Biochemist: The target is a streptococcal ATPase, or possibly one domain of it.

Target sequence: MKISVKKEVGHYLLSICYSVSASLVEAWNLLATNSGFVRWFPQLRVEGDKLIFEMEDFRENMDLLEYRKNEKIAYRWDSATVSFTLSQLENQTLITFEERIPEDFGNEFANAQKDMTGWLVQNECIKKFLEGQEPPVRQPLQEKWKTFLELELEVL

Starting minibinder, 82 residues: GRLTLRVERRRENGDIVLTITVTDEDNGMVYTVTITISRDDDGDFVVKFDVDWNQPIKMGYLEKLVEMLKKRFVEPILRALQ

Folding the sequences together gives this model.
């Protein structure tokens, strides 16, 4: 994966870019439909024009900002925004994830770095699924990306 | 999915440290909550939470999780130490 973290006015921009052997249609079905969500992010589903996060007895409706079949899904994620953009690259599908996240994102327990770490781990899992591989063990990936982001954010 | 809670308790330099691991066995989601119970210079209890996760999570759920863990695991320990 090609990863970049940039500082904007009041925000960080996390960009994650990678190619997969899956088709545009296969990538879209994993990333943006309910049959796909159950595989990599089972707390999410699309209902009508909204995205819903649900876990146990907690439920939150989120704004679905863009929903263009086989091209782009974008949604609100607390005070951040996230998007997946798909394009054809020869015989592969190019996936570009972006998160625009406030520098002051979070609460007592959460912050921008922890949220960006979670999306880095998720994109590694997405890549594995779209390559027809077993889901990775997530904890070593979380530790790797936490360390990476701590260093990246320190110099911004 | 199936959620598994694992609680580990230890002492570190006089502090009580709880490590609570919440695992969804079906997709490998893990939340790790580390709770440190210490005393300040006046002898009053200080409780610190540190939460890590390997999947994005909503802040509203984190607040509910931490409140449940406070009631279930922290309050009994503080009562026993008084």
């Amino acid at each position: 994966m090609k990863i970049s973290v940039k500082k904007e006015v009041g925000h960080y921009l996390l960009s994650i870019c990678y190619s997969v052997s899956a088709s545009l249609v296969e990538a879209w079905n994993l990333l943006a439909t309910n049959s796909g969500f159950v595989r990599w992010f089972p707390q999410l589903r699309v209902e009508g024009d909204k995205l819903i996060f649900e876990m146990e007895d907690f439920r939150e409706n989120m704004d679905l900002l863009e929903y263009r079949k086989n091209e782009k899904i974008a949604y609100r994620w607390d005070s951040a925004t996230v998007s997946f953009t798909l394009s054809q690259l020869e015989n592969q599908t190019l996936i570009t994830f972006e998160e625009r996240i406030p520098e002051d994102f979070g609460n007592e327990f959460a912050n921008a770095q922890k949220d960006m770490t979670g999306w880095l781990v998720q994109n590694e899992c997405i890549k594995k699924f779209l390559e027809g591989q077993e889901p990775p063990v997530r904890q070593p990936l979380q530790e790797k990306w936490k360390t990476f982001l701590e260093l990246e954010l320190e110099v911004l | 999915g199936r959620l598994t809670l694992r609680v580990e308790r230890r002492r570190e330099n006089g502090d009580i440290v709880l490590t609570i691991t919440v695992t969804d066995e079906d997709n490998g989601m893990v939340y790790t909550v580390t709770i440190t119970i210490s005393r300040d210079d006046d002898g009053d209890f200080v409780v610190k939470f540190d939460v890590d996760w390997n999947q994005p999570i909503k802040m509203g759920y984190l607040e509910k999780l931490v409140e449940m863990l406070k009631k279930r695991f922290v309050e009994p320990i503080l009562r026993a130490l008084q």

Where is the site?

Structural biologist: It spans an aromatic patch around target Phe53 and Trp77, a loop carrying Phe109, and helices bearing Lys114 and Gln142. The binder meets it mainly through strand 4, its helix and the loop between them. All structures and binding outcomes here are computed predictions, not measurements.

Biochemist: Call the best design so far the parent. Do the replacements G28Q, V51W and W53E together hurt binding?

Structural biologist: No, predicted binding is essentially unchanged. On strand 4, Trp51 loses valine's contact with target Phe109, while Glu53 leaves target Ala110 but hydrogen-bonds to the Asp115 backbone. With a tie, the parent stays.

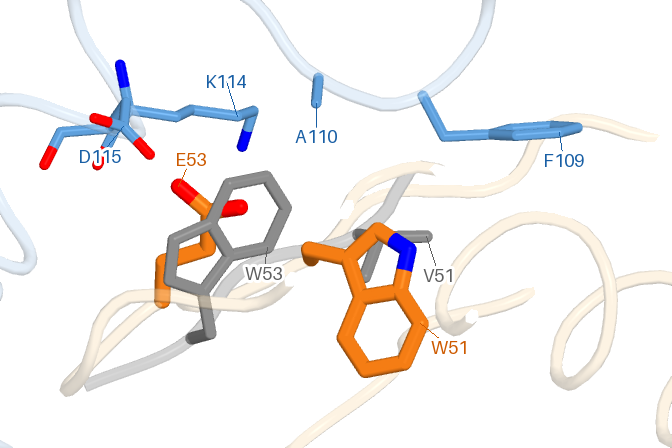
W53E and V51W near target Phe109 and Lys114, with old side chains gray, new ones orange and target residues blue. In every panel, a dashed line is a polar contact in that particular model; the text goes by what most predictions agree on, which may be fewer bonds.

Biochemist: Is the K58A variant a better binder?

Structural biologist: No, they're predicted to be on par. The binder's loop lysine lies against the aromatic patch and forms salt bridges with target Glu60 and Asp78. Alanine touches only target Phe53, so those bridges seem dispensable.

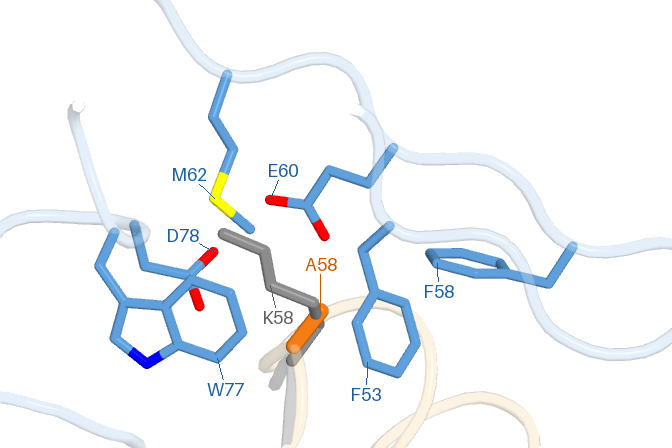
K58A near target Phe53, Glu60 and Asp78.

Biochemist: Should K58R bind worse than the parent?

Structural biologist: No, about the same in the predictions. Arginine preserves the positive charge, the salt bridges and similar packing.

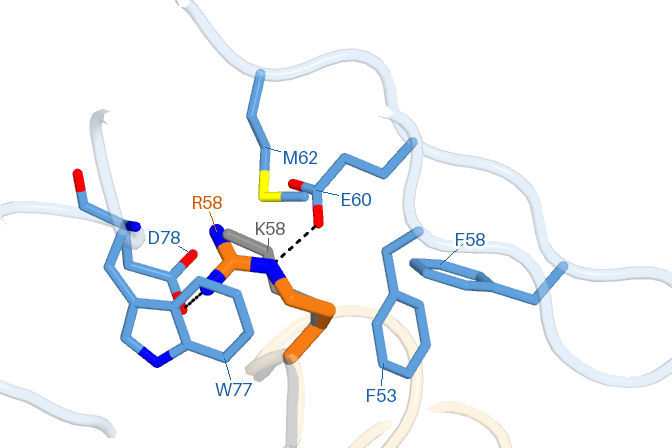
K58R beside target Glu60 and Asp78.

Biochemist: Briefly: F49V and binding?

Structural biologist: It improves predicted binding, making this the parent. Either side chain reaches target Phe109 from strand 4, and binder Met59 now touches target Ala110. Valine's preference for strands may contribute.

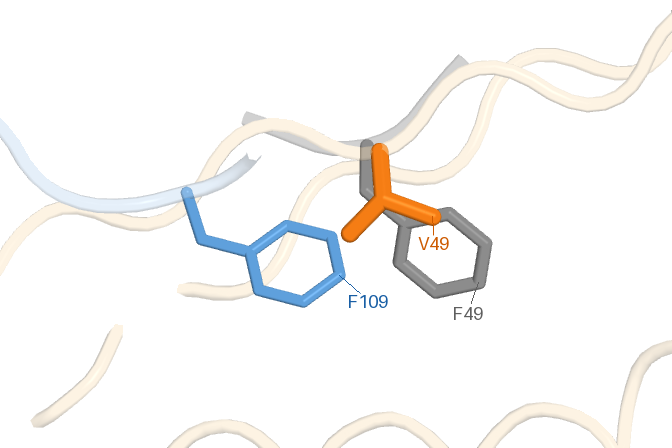
F49V beside target Phe109.

Biochemist: Do D24Q, G60Q and V66F hurt binding?

Structural biologist: Yes, they're predicted to. Binder position 24 still hydrogen-bonds to target Gln43, and Gln60 rests against target Phe58. Phe66 retains valine's contact with target Phe109 but may crowd the binder's helix, though no replacement is isolated here.

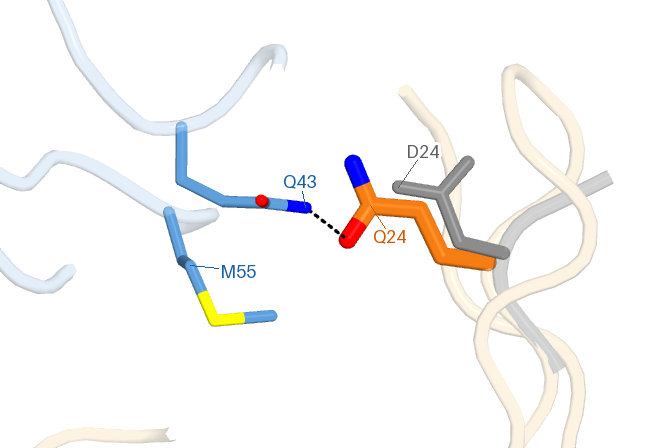
D24Q near target Gln43 and Met55.

Biochemist: Is the variant with L3V, D24T and D50E better?

Structural biologist: No, the predictions put it on par. Val3 retains target Glu56, Thr24 trades a hydrogen bond to target Gln43 for contact with Met55, and Glu50 loses the salt bridge to target Lys114. New contacts elsewhere may compensate.

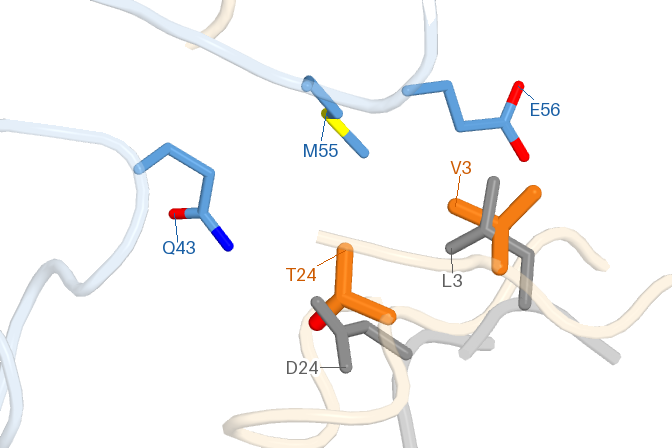
L3V and D24T near target Gln43, Met55 and Glu56.

Biochemist: Should K58I bind worse?

Structural biologist: No, it's expected to match the parent. Isoleucine covers much the same surface without salt bridges, again suggesting that charge is optional here.

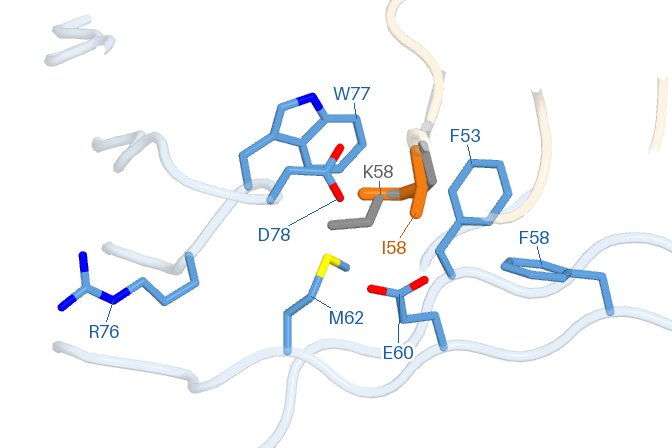
K58I near target Phe53, Met62 and Trp77.

Biochemist: What do Y31T, W53F and I57V do to binding?

Structural biologist: They improve it in the predictions, and all carry forward. Thr31 gives up target Met55, and Val57, like isoleucine, only grazes the aromatic patch. Binder Phe53 stays against target Ala110 and Lys114, losing tryptophan's hydrogen bond to the latter while its backbone bonds to target Gln142. This variant alone can't assign credit.

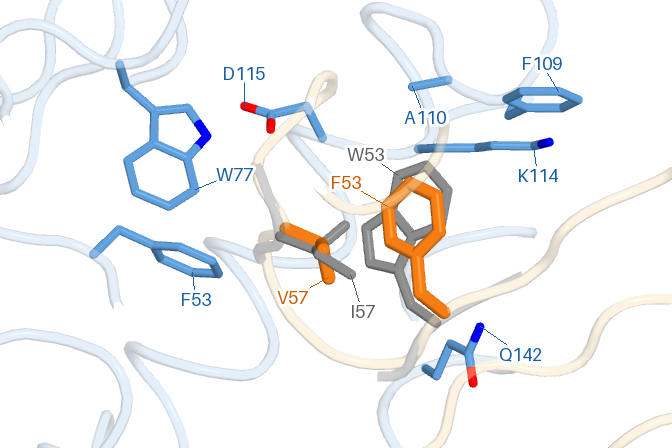
W53F and I57V with target Trp77, Ala110 and Lys114.

Biochemist: Do D24Y, V57W and M59E hurt?

Structural biologist: Yes, modelled binding suffers. Tyr24 loses the hydrogen bond to target Gln43, and Trp57 brings bulk against target Phe53 and Met55. Glu59 leaves target Phe105 and sits near Asp78, so charge repulsion is one plausible cause.

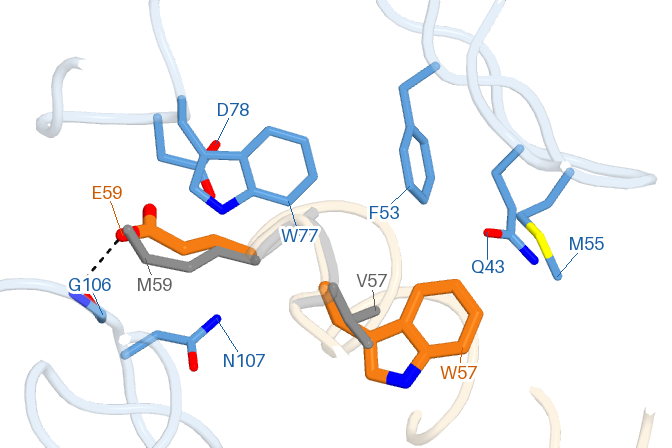
M59E and V57W near target Phe53, Met55 and Asp78.

Biochemist: Is G60Q alone better than the parent?

Structural biologist: No, their predicted binding is comparable. Glutamine in the binder's helix leans on target Phe58, which glycine hardly reaches, but the added contact brings no evident benefit.

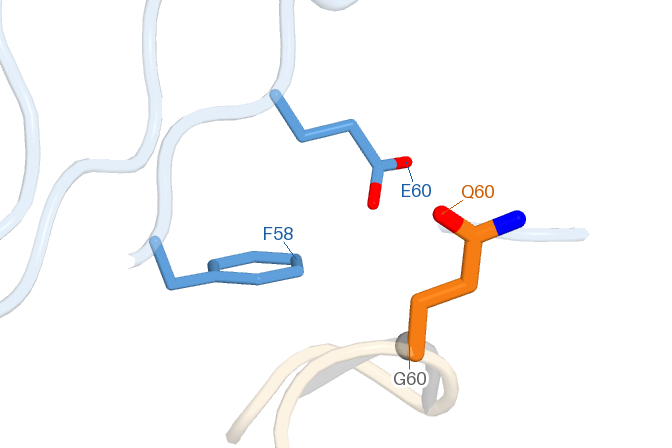
G60Q near target Phe58 and Glu60.

Biochemist: Should K58F bind worse?

Structural biologist: Yes, it's predicted to be worse. The ring keeps lysine's neighbours, but the salt bridges disappear, as does binder Met59's backbone bond to target Asp78. Since alanine and isoleucine are tolerated in earlier parents, I suspect shape more than lost charge.

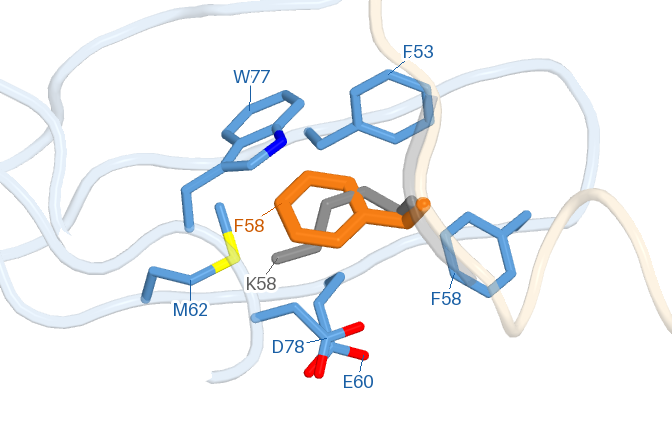
K58F near target Phe53, Trp77 and Asp78.

Biochemist: Briefly: M59A and binding?

Structural biologist: No predicted effect. At the start of the binder's helix, alanine sheds methionine's packing against target Asp78 and the Phe105 loop, yet its backbone bonds to target Asp78 and Asn107. The backbone may matter more here.

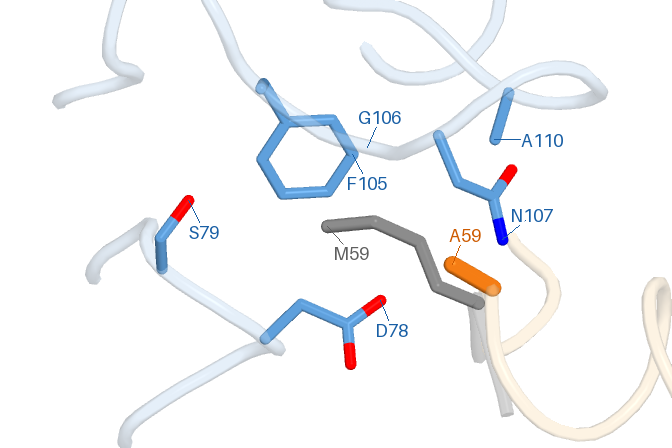
M59A near target Asp78, Phe105 and Asn107.

Biochemist: Does V57I hurt binding?

Structural biologist: No, it's predicted to help, so the restored isoleucine joins the parent. This loop residue still only brushes the target, now including Met55. Such light contacts don't explain the gain, though the extra carbon might support the loop.

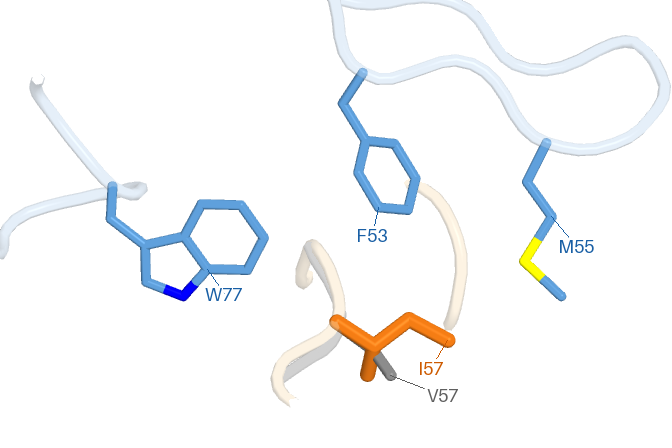
V57I near target Phe53, Met55 and Trp77.

Biochemist: Is the F53W variant a better binder?

Structural biologist: No, it's predicted to be far poorer. Either ring contacts target Ala110 and Lys114, with the same backbone bond to Gln142, so those contacts offer no explanation. The smaller ring may fit more easily, and probably contributes to the earlier gain with Y31T and I57V.

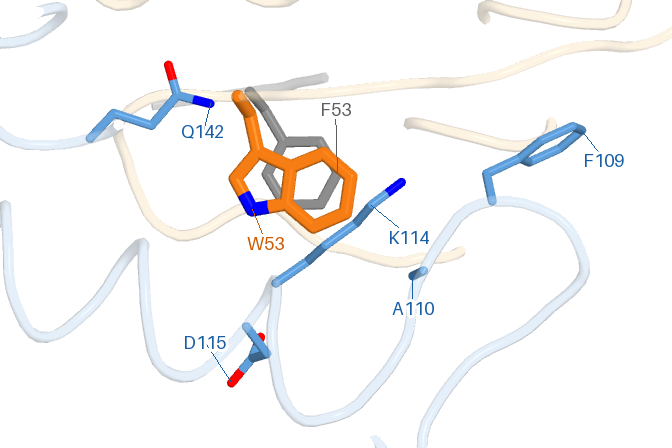
F53W near target Ala110, Lys114 and Gln142.

Biochemist: Should N27W, M29Y and M59Y together bind worse?

Structural biologist: Yes, computed binding falls. Trp27 and Tyr29 add hydrogen bonds to the target backbone at Val38 and Trp40, and Tyr59 keeps methionine's neighbours. However, binder Gln55 loses its bond to target Gln43. The combined bulk may shift the fit.

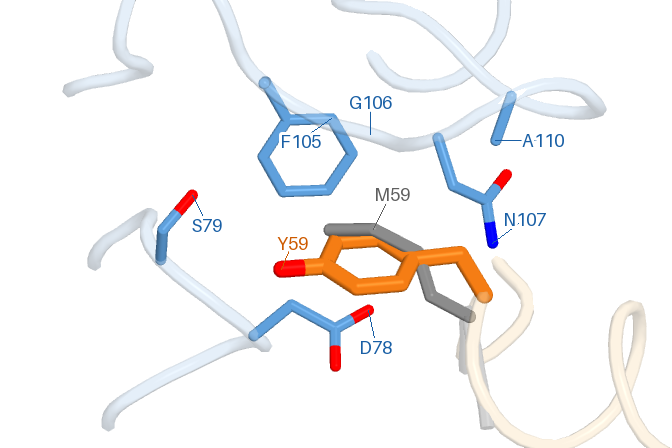
M59Y near target Asp78, Phe105 and Asn107.

Biochemist: What does P56L do to binding?

Structural biologist: It greatly impairs predicted binding. The binder's proline nestles among target Phe41, Trp77, Gly118, Trp119 and Gln122. Leucine touches them all, plus Asp115, so I infer that proline's compact ring suits the pocket or holds the loop in shape.

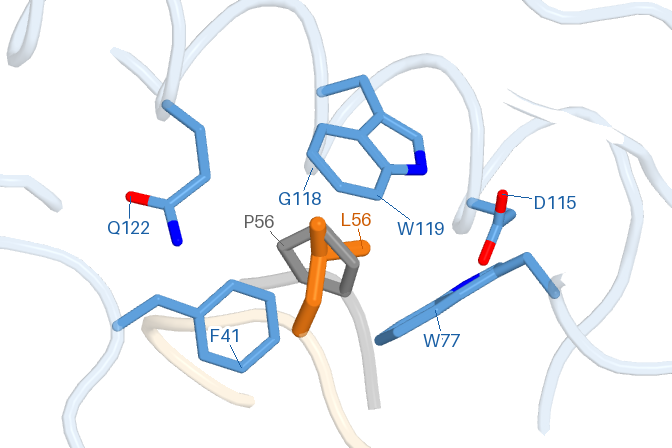
P56L among target Phe41, Trp77 and Trp119.

Biochemist: Do M59V, Y61L and L62A hurt?

Structural biologist: Yes, they weaken modelled binding. Along the binder's helix, Val59 loses target Asn107 and Ala62 loses target Phe109, while Leu61 keeps target Met55 and Phe58 and adds Phe53. Smaller side chains may leave gaps, but their effects can't be separated.

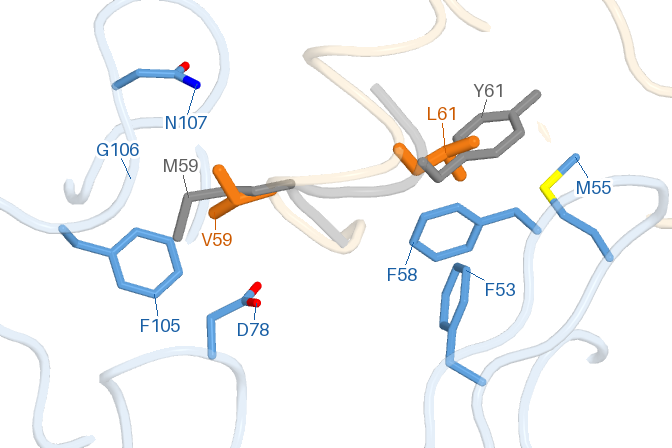
M59V and Y61L near target Met55, Phe58 and Asp78.

Biochemist: Is K58Y better than the parent?

Structural biologist: No, it's expected to bind far worse. Tyrosine loses lysine's salt bridges and its contact with target Trp77. As with phenylalanine, a rigid ring seems to fit poorly, and its hydroxyl may be costly to bury.

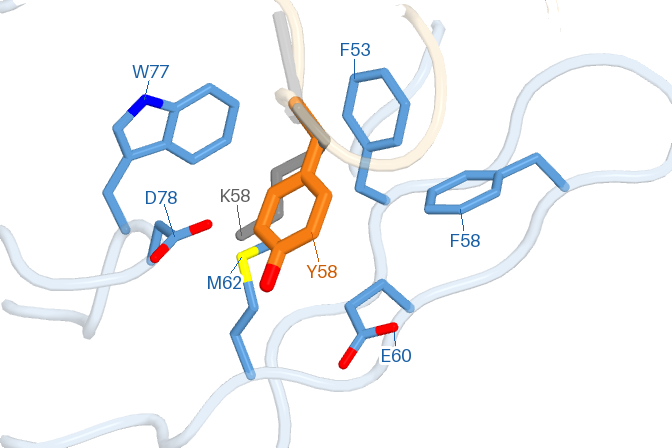
K58Y near target Glu60, Trp77 and Asp78.

Biochemist: Which design is best overall?

Structural biologist: The one carrying Y31T, F49V and W53F, with Ile57 as at the start. It's predicted to bind far better than the starting design, with a confidently modelled interface.

Its sequence: GRLTLRVERRRENGDIVLTITVTDEDNGMVTTVTITISRDDDGDFVVKVDVDFNQPIKMGYLEKLVEMLKKRFVEPILRALQ

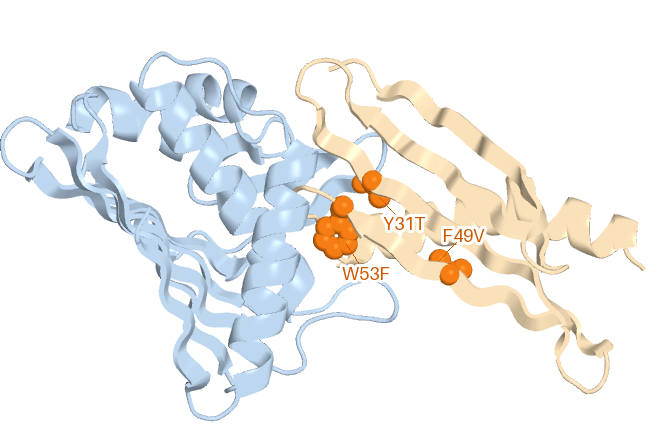
The final complex, with the target pale blue, the binder pale orange and side chains differing from the start as orange spheres.

Biochemist: So what does this target want from a binder?

Structural biologist: The predictions favor proline at binder position 56, in the pocket lined by target Trp77 and Trp119, followed by isoleucine rather than valine at 57. On strand 4, they favor phenylalanine over tryptophan at 53, against target Ala110 and Lys114, and valine over phenylalanine at 49, beside target Phe109. In the helix, binder Tyr61 and Leu62 cover target Phe58 and Phe109 respectively, although the case for keeping them rests on combined replacements.

Binder position 58 accepts lysine, arginine, alanine or isoleucine, and 59 accepts methionine or alanine. The predictions argue against aromatic rings at 58, leucine at 56 and, less certainly, a negative charge at 59 beside target Asp78. Overall, they seem to reward well-fitting side chains more than added bulk or extra contacts.